# A nanobody against Na(+)-translocating NADH-quinone reductase subunit F

The starting design is a 122-residue nanobody that sits mainly against loops and a helix of its bacterial target, Na(+)-translocating NADH-quinone reductase subunit F.

Target sequence: MIASIHFEDDQKTVQVEASQPLTKICDEHPASILFGCRSVACGTCLIEVMSGMDNLSPIKDEERILLDILVPDNPNLRLACQCVVQGDIRIRVAE

Starting design: EVQLVESGGGLVQPGGSLRLSCAASGFTYSIFRMSWVRQAPGKGLEWIGRINSSGSIAYNPSLESLVTISRDNSKNTLYLQMNSLRAEDTATYYCARWGAARYHGNPPDIYWGQGTTVTVSS

In silico complex, binder last:
Amino acid sequence: MIASIHFEDDQKTVQVEASQPLTKICDEHPASILFGCRSVACGTCLIEVMSGMDNLSPIKDEERILLDILVPDNPNLRLACQCVVQGDIRIRVAE
Amino acid sequence: EVQLVESGGGLVQPGGSLRLSCAASGFTYSIFRMSWVRQAPGKGLEWIGRINSSGSIAYNPSLESLVTISRDNSKNTLYLQMNSLRAEDTATYYCARWGAARYHGNPPDIYWGQGTTVTVSS
């Protein structure tokens, strides 16, 4: 299955096989999203999911706890390094 | 050595004001998001707000009328101004550095200050 990922900051869309980690996708298709620890430790990869939140792997407890502590004001945020893309999404670097 | 040192806490009467400071050293302060979080005795962490490296600020809506966050990149210092303090604002207040906006190599992990205690009591 093919998933379409739109990177709003870069105004570009890539087509990838579904069930790919967003880290791998961004390693192969460079975009504005920055990665750091690639775990739930730095928060550098914070993104806003503009559409397709249901097309991302479910948020796990560690990620939710961190987001609830640091950015509870926006329910559309994820750590990109924790996301597996399962269908079409539109995303941007969070402010 | 990375340091975040909160100061300005103490005893204050209800209705009073305090300005907390968070002095940063040992890292490039200007490129990080900074947050204020508090913990009342026996309670969990409560988010107060954040200020991004660009200066954009977000607040906990329940506190927005009572607090102001600012940063001074020339002094590597984060501030929290609190007004109209109430007994329920008694807590330890922590600053945190996180979420580098830009970084060459691997950005460091979230770093928490040690906290400064505010007691609001008659």

Numbering is sequential along each chain, with no antibody scheme. The binder's CDR3 loop lies along target residues Ala41 to Thr44, its framework covers the target's helical Ile69 and Leu70, and CDR1 and CDR2 reach target Ala94 and Glu95.

Each step edits the parent sequence, the best binder design so far, and is compared with it. All structures and binding effects here are computed, not measured.

## CDR3 and the neighbouring loops

Step 1. What does changing aspartate 109 to isoleucine in CDR3 do to binding?

Prediction: It greatly impairs binding. Asp109 rests against target Ala41, whereas the variant cannot be placed reliably. A branched, nonpolar side chain may suit this loop poorly.

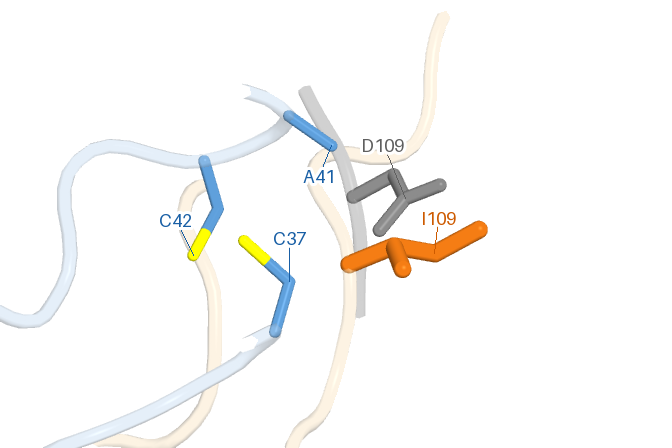
Aspartate 109 to isoleucine, with the old side chain gray, the new one orange, and target Cys37, Ala41 and Cys42 blue. In every panel, a dashed line is a polar contact in that particular model; the text follows the consensus of the predictions, so the two can differ.

Step 2. Is alanine 58 to asparagine in CDR2 a gain-of-binding edit?

Prediction: No, it is about neutral. Both residues only graze target Asp73, so the amide seems to add little. Binder Asn52 stops packing against target Glu95, and the edit is not kept.

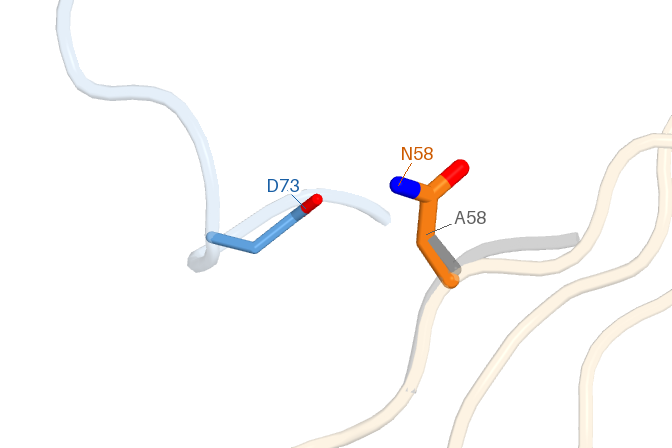
Alanine 58 to asparagine beside target Asp73.

Step 3. What is expected from glycine 99 to leucine in CDR3?

Prediction: Probably much weaker binding. Gly99 makes a backbone hydrogen bond with target Cys42, while the variant has no dependable pose. Such a close approach may leave no room for leucine.

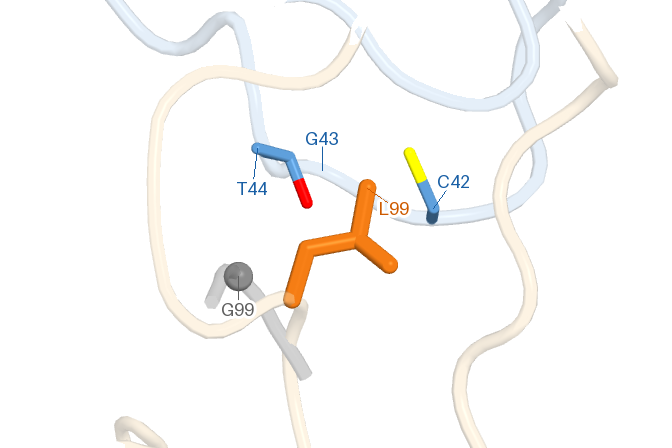
Glycine 99 to leucine, laid onto the parent's pose, near target Cys42, Gly43 and Thr44.

Step 4. Is tyrosine 29 to isoleucine in CDR1 harmful or helpful?

Prediction: Helpful, and Ile29 joins the parent sequence. Neither residue touches the target consistently, so the contacts do not explain the gain.

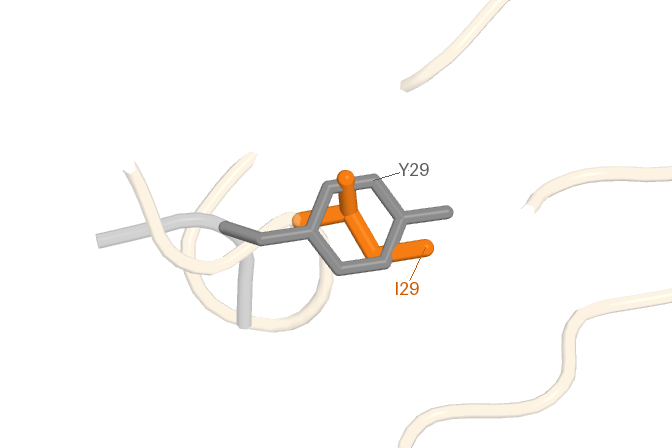
Tyrosine 29 to isoleucine, with no target residue near enough to draw.

Step 5. True or false: with serine 54 to tyrosine in CDR2, the binder binds less well?

Prediction: False; it binds about as well. Serine brushes target Glu95 and tyrosine finds no lasting partner, suggesting a peripheral position. Ser54 stays.

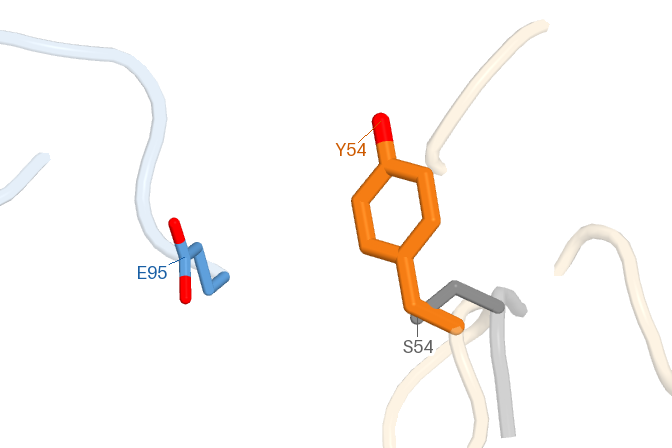
Serine 54 to tyrosine near target Glu95.

Step 6. How does proline 107 to tryptophan in CDR3 affect binding?

Prediction: It severely impairs binding. Pro107 nestles against target Leu34, Phe35, Gly36 and Thr44, but tryptophan yields no trustworthy complex. The compact proline ring probably fits closely and steadies CDR3.

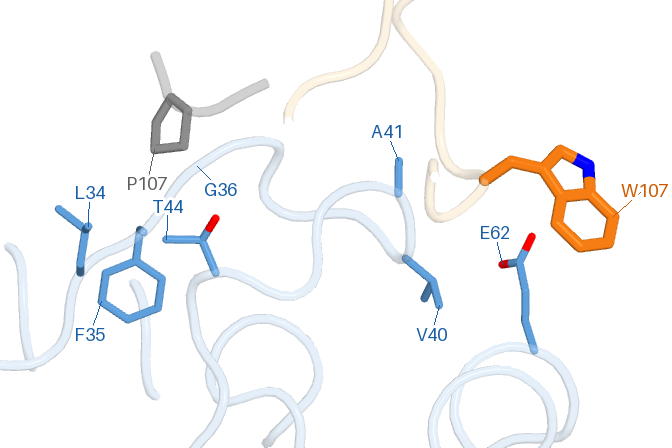
Proline 107 to tryptophan, laid onto the parent's pose, amid target residues including Leu34, Phe35, Gly36 and Thr44.

Step 7. Does aspartate 109 to serine gain binding?

Prediction: No, it loses binding. The shorter serine only skims target Ala41 and Cys42, apparently giving up aspartate's packing against Ala41. Binder Pro108 picks up target Cys42, while binder Pro107 loses target Thr44.

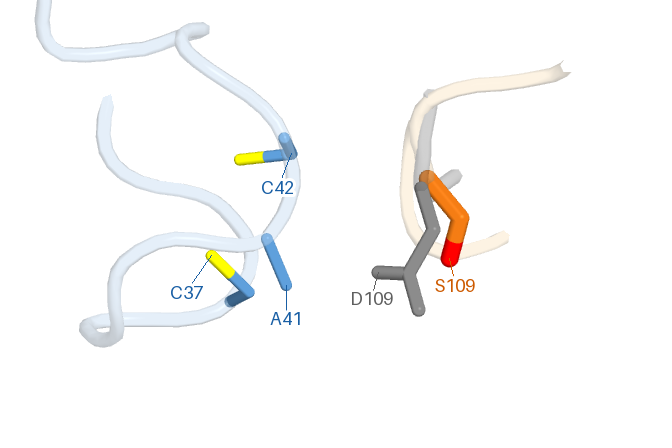
Aspartate 109 to serine beside target Cys37, Ala41 and Cys42.

Step 8. What should we expect from serine 35 to tyrosine in CDR1?

Prediction: Probably sharply diminished binding. Ser35 lightly touches target Leu70, and the variant's placement is uncertain. An aromatic ring may crowd the target helix.

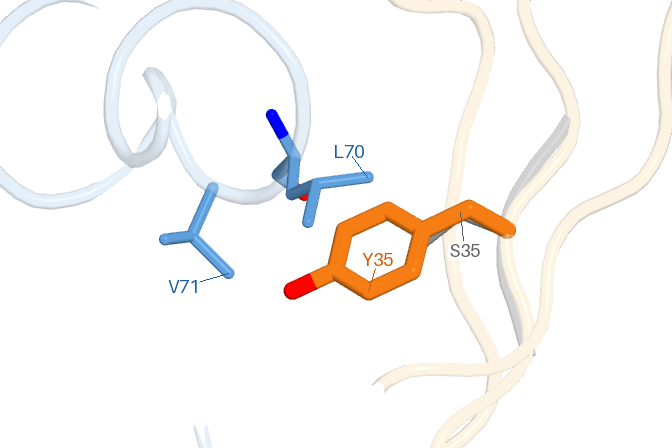
Serine 35 to tyrosine, laid onto the parent's pose, near target Leu70 and Val71.

Step 9. Does alanine 58 to lysine harm or help the complex?

Prediction: It helps, and Lys58 is carried forward. Like alanine, lysine makes only glancing contact with target Asp73. Attraction between opposite charges could explain why it helps where neutral asparagine does not, though no salt bridge appears.

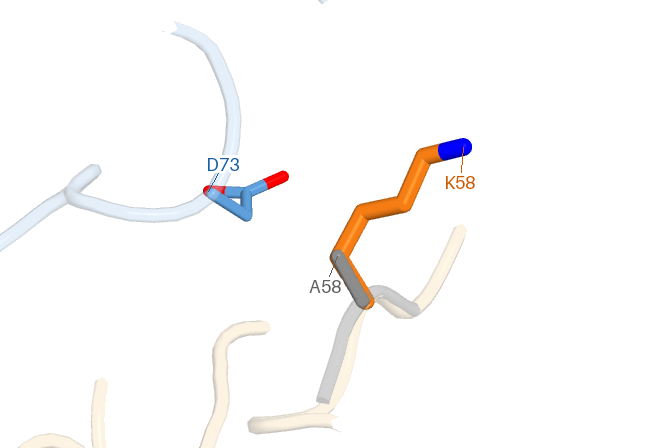
Alanine 58 to lysine beside target Asp73.

Step 10. True or false: aspartate 109 to arginine weakens binding?

Prediction: True. Packing against target Ala41 gives way to faint contact with Ala41 and Cys42. Binder Ala100 gains a hydrogen bond to target Thr44, and binder Pro108 meets target Gly36 and Cys37. However, binder Pro107 loses target Leu34 and Phe35, and binder Arg33 loses its bond to target Glu95. All three replacements remove a negative charge, which may matter, although aspartate shows no charged partner.

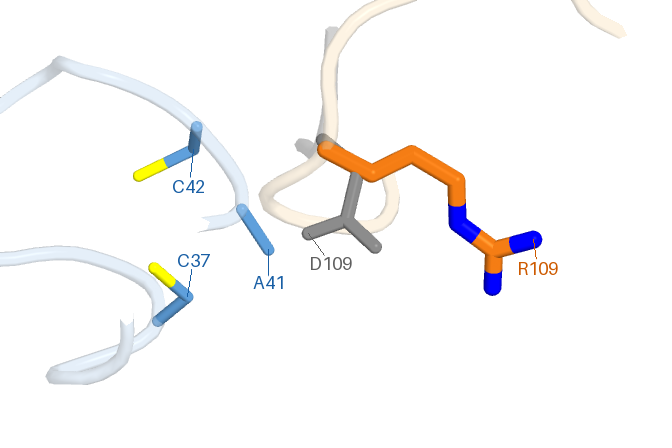
Aspartate 109 to arginine beside target Cys37, Ala41 and Cys42.

## Around the end of the target chain

Step 11. What does arginine 33 to tyrosine in CDR1 do to binding?

Prediction: It greatly impairs binding. Arg33 lies against target Leu46 and hydrogen-bonds to the backbone of target Ala94 and Glu95. The variant has no reliable pose, perhaps because tyrosine lacks arginine's flexibility and multiple hydrogen-bond donors.

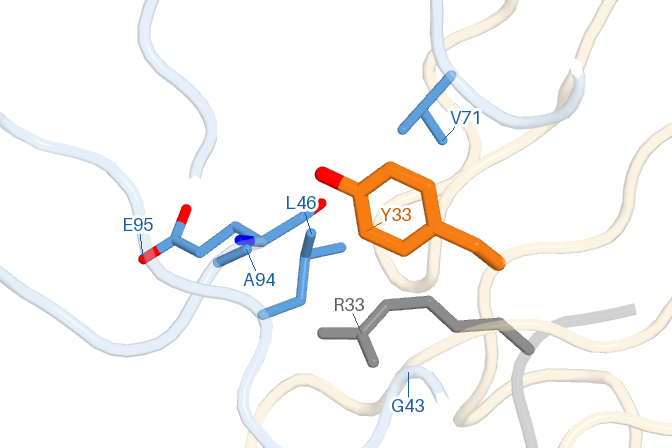
Arginine 33 to tyrosine near target Leu46, Ala94 and Glu95.

Step 12. Should arginine 33 to tryptophan count as a gain of binding?

Prediction: No, binding falls. Tryptophan contacts target Leu46, Val71, Ala94 and Glu95, but this packing apparently cannot replace arginine's hydrogen bonds. Elsewhere, binder Ser35 bonds to target Leu70 and binder Lys58 meets target Asp73, while binder Asn52 and Pro107 lose target Glu95 and Phe35, respectively.

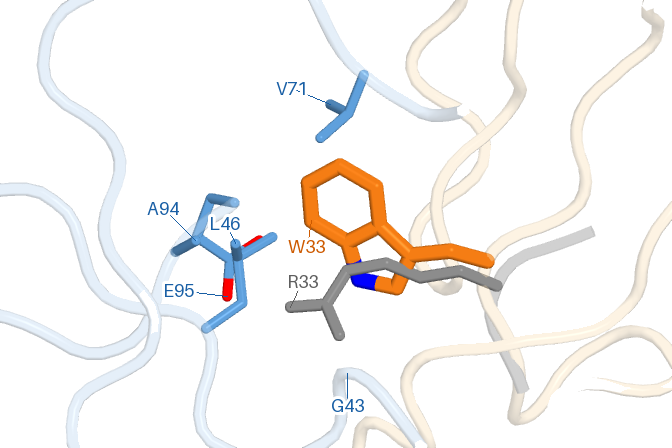
Arginine 33 to tryptophan near target Leu46, Val71, Ala94 and Glu95.

Step 13. What is the expected outcome of serine 56 to leucine in CDR2?

Prediction: Probably improved binding, and Leu56 enters the parent sequence. Serine scarcely reaches target Glu95, whereas leucine packs against it, plausibly covering the glutamate's nonpolar carbons.

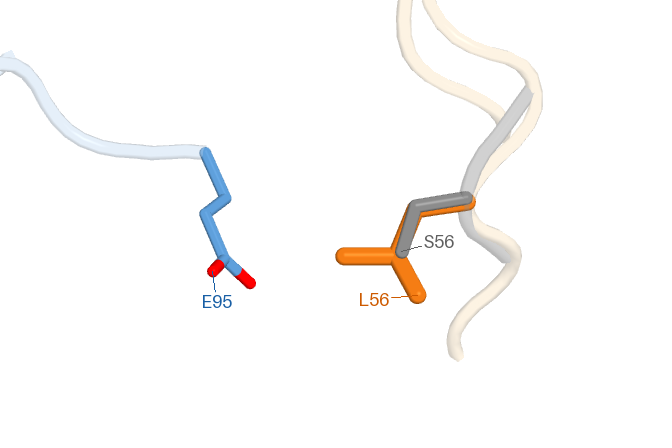
Serine 56 to leucine beside target Glu95.

## The hydrophobic patch and its rim

Step 14. Is tryptophan 98 to tyrosine in CDR3 harmful or helpful?

Prediction: Harmful. Trp98 spans target Gly43, Leu46, Leu70 and Val71. Tyrosine keeps only Leu70 and Val71, adding a hydrogen bond to the Leu70 backbone. Binder Ser35 and Arg50 gain bonds to target Leu70 and Glu95, respectively, and binder Lys58 meets target Asp73. These additions seem not to repay the lost packing.

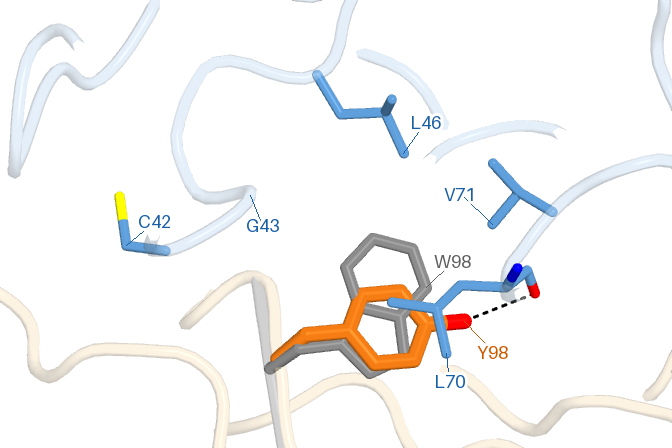
Tryptophan 98 to tyrosine among target Gly43, Leu46, Leu70 and Val71.

Step 15. True or false: with tryptophan 98 to methionine, binding falls below that of the parent sequence?

Prediction: True, by a wide margin. Methionine touches the same target residues, and binder Pro107 loses target Leu34, which hardly explains so large a drop. A flexible chain may fill the patch less well than a broad, rigid ring.

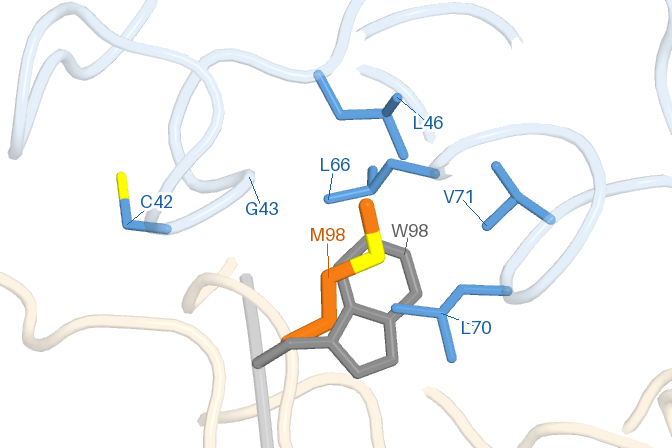
Tryptophan 98 to methionine among target Gly43, Leu46, Leu70 and Val71.

Step 16. How does tryptophan 98 to isoleucine affect binding?

Prediction: It strongly impairs binding. No convincing complex emerges. Isoleucine is hydrophobic but probably too short to bridge target Leu46 and Leu70 as tryptophan does.

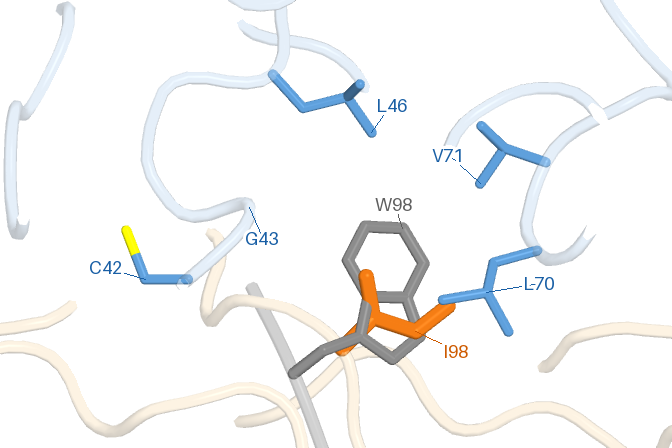
Tryptophan 98 to isoleucine near target Gly43, Leu46, Leu70 and Val71.

Step 17. Is tryptophan 98 to serine a gain-of-binding edit?

Prediction: No, it brings a large loss. The binder's position becomes uncertain. Small, polar serine presumably leaves bare the nonpolar surface that tryptophan covers.

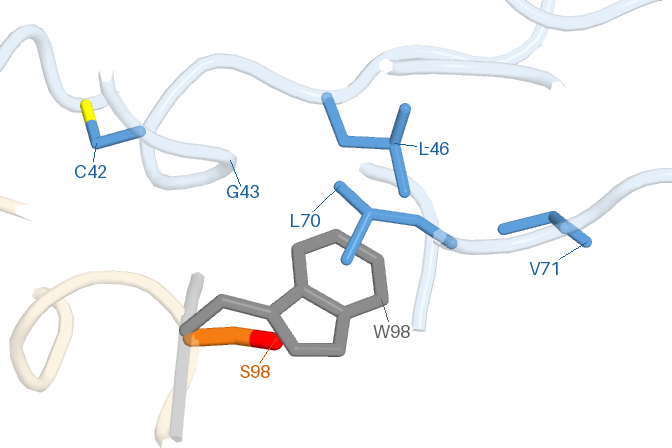
Tryptophan 98 to serine near target Gly43, Leu46, Leu70 and Val71.

Step 18. What is expected from arginine 33 to valine?

Prediction: Probably far weaker binding. Valine keeps none of arginine's contacts with target Leu46, Ala94 and Glu95. Binder Asn52 and Leu56 also lose Glu95, though binder Ala100 gains a bond to target Thr44. Arginine may hold the target's chain end within reach of CDR2.

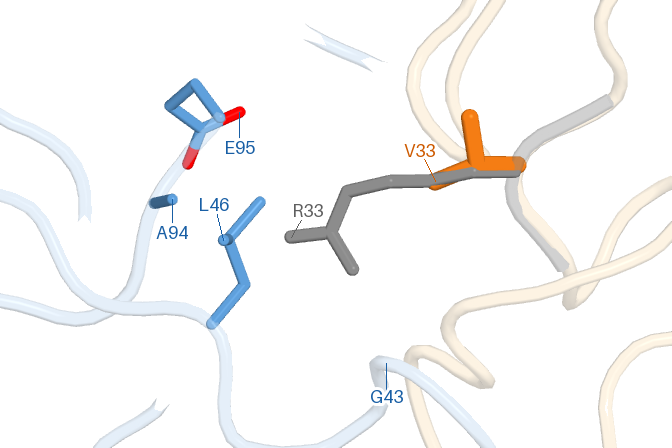
Arginine 33 to valine near target Leu46, Ala94 and Glu95.

Step 19. Does arginine 50 to histidine in CDR2 harm or help the complex?

Prediction: It harms it greatly. Arg50 leans on target Val71 and forms a salt bridge with target Asp73. Histidine, shorter and mostly uncharged, merely brushes target Leu70 and Val71, so lost charge pairing is a likely cause.

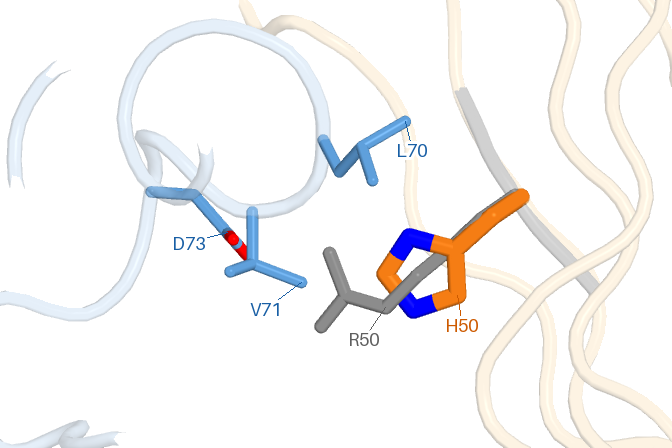
Arginine 50 to histidine near target Leu70, Val71 and Asp73.

## The whole interface

The best design comes from step 13 and carries tyrosine 29 to isoleucine, serine 56 to leucine and alanine 58 to lysine. Its interface is modelled with confidence, and it is predicted to bind far better than the start.

Final sequence: EVQLVESGGGLVQPGGSLRLSCAASGFTISIFRMSWVRQAPGKGLEWIGRINSSGLIKYNPSLESLVTISRDNSKNTLYLQMNSLRAEDTATYYCARWGAARYHGNPPDIYWGQGTTVTVSS

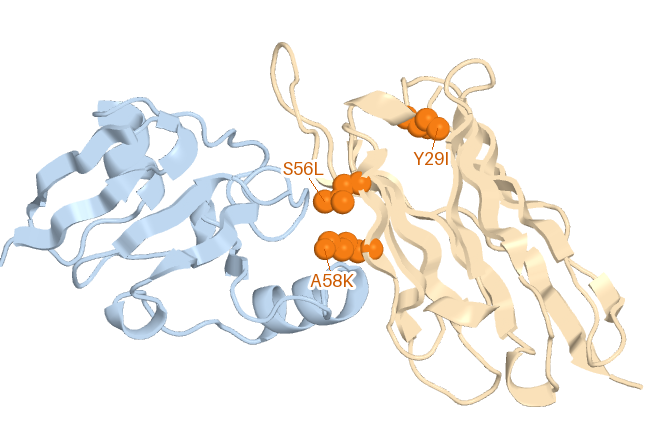
The final complex, with the target pale blue, the binder pale orange, and side chains that differ from the start as orange spheres.

The predictions favor a broad aromatic ring at binder position 98, with tryptophan best among those tried. They also favor arginine at 33, donating hydrogen bonds to the target's backbone, and at 50, pairing with target Asp73. Binder Leu45, Trp47, Ile110 and Trp112 supply hydrophobic contact with the target helix, though no step tests them.

At the rim, the predictions favor leucine at 56 against target Glu95 and lysine at 58 near target Asp73. Isoleucine at 29 is preferred for reasons the contacts do not reveal. They argue against adding bulk at binder Ser35, Gly99 or Pro107, replacing binder Asp109, or giving up the reach and polar contacts of binder Arg33 and Arg50.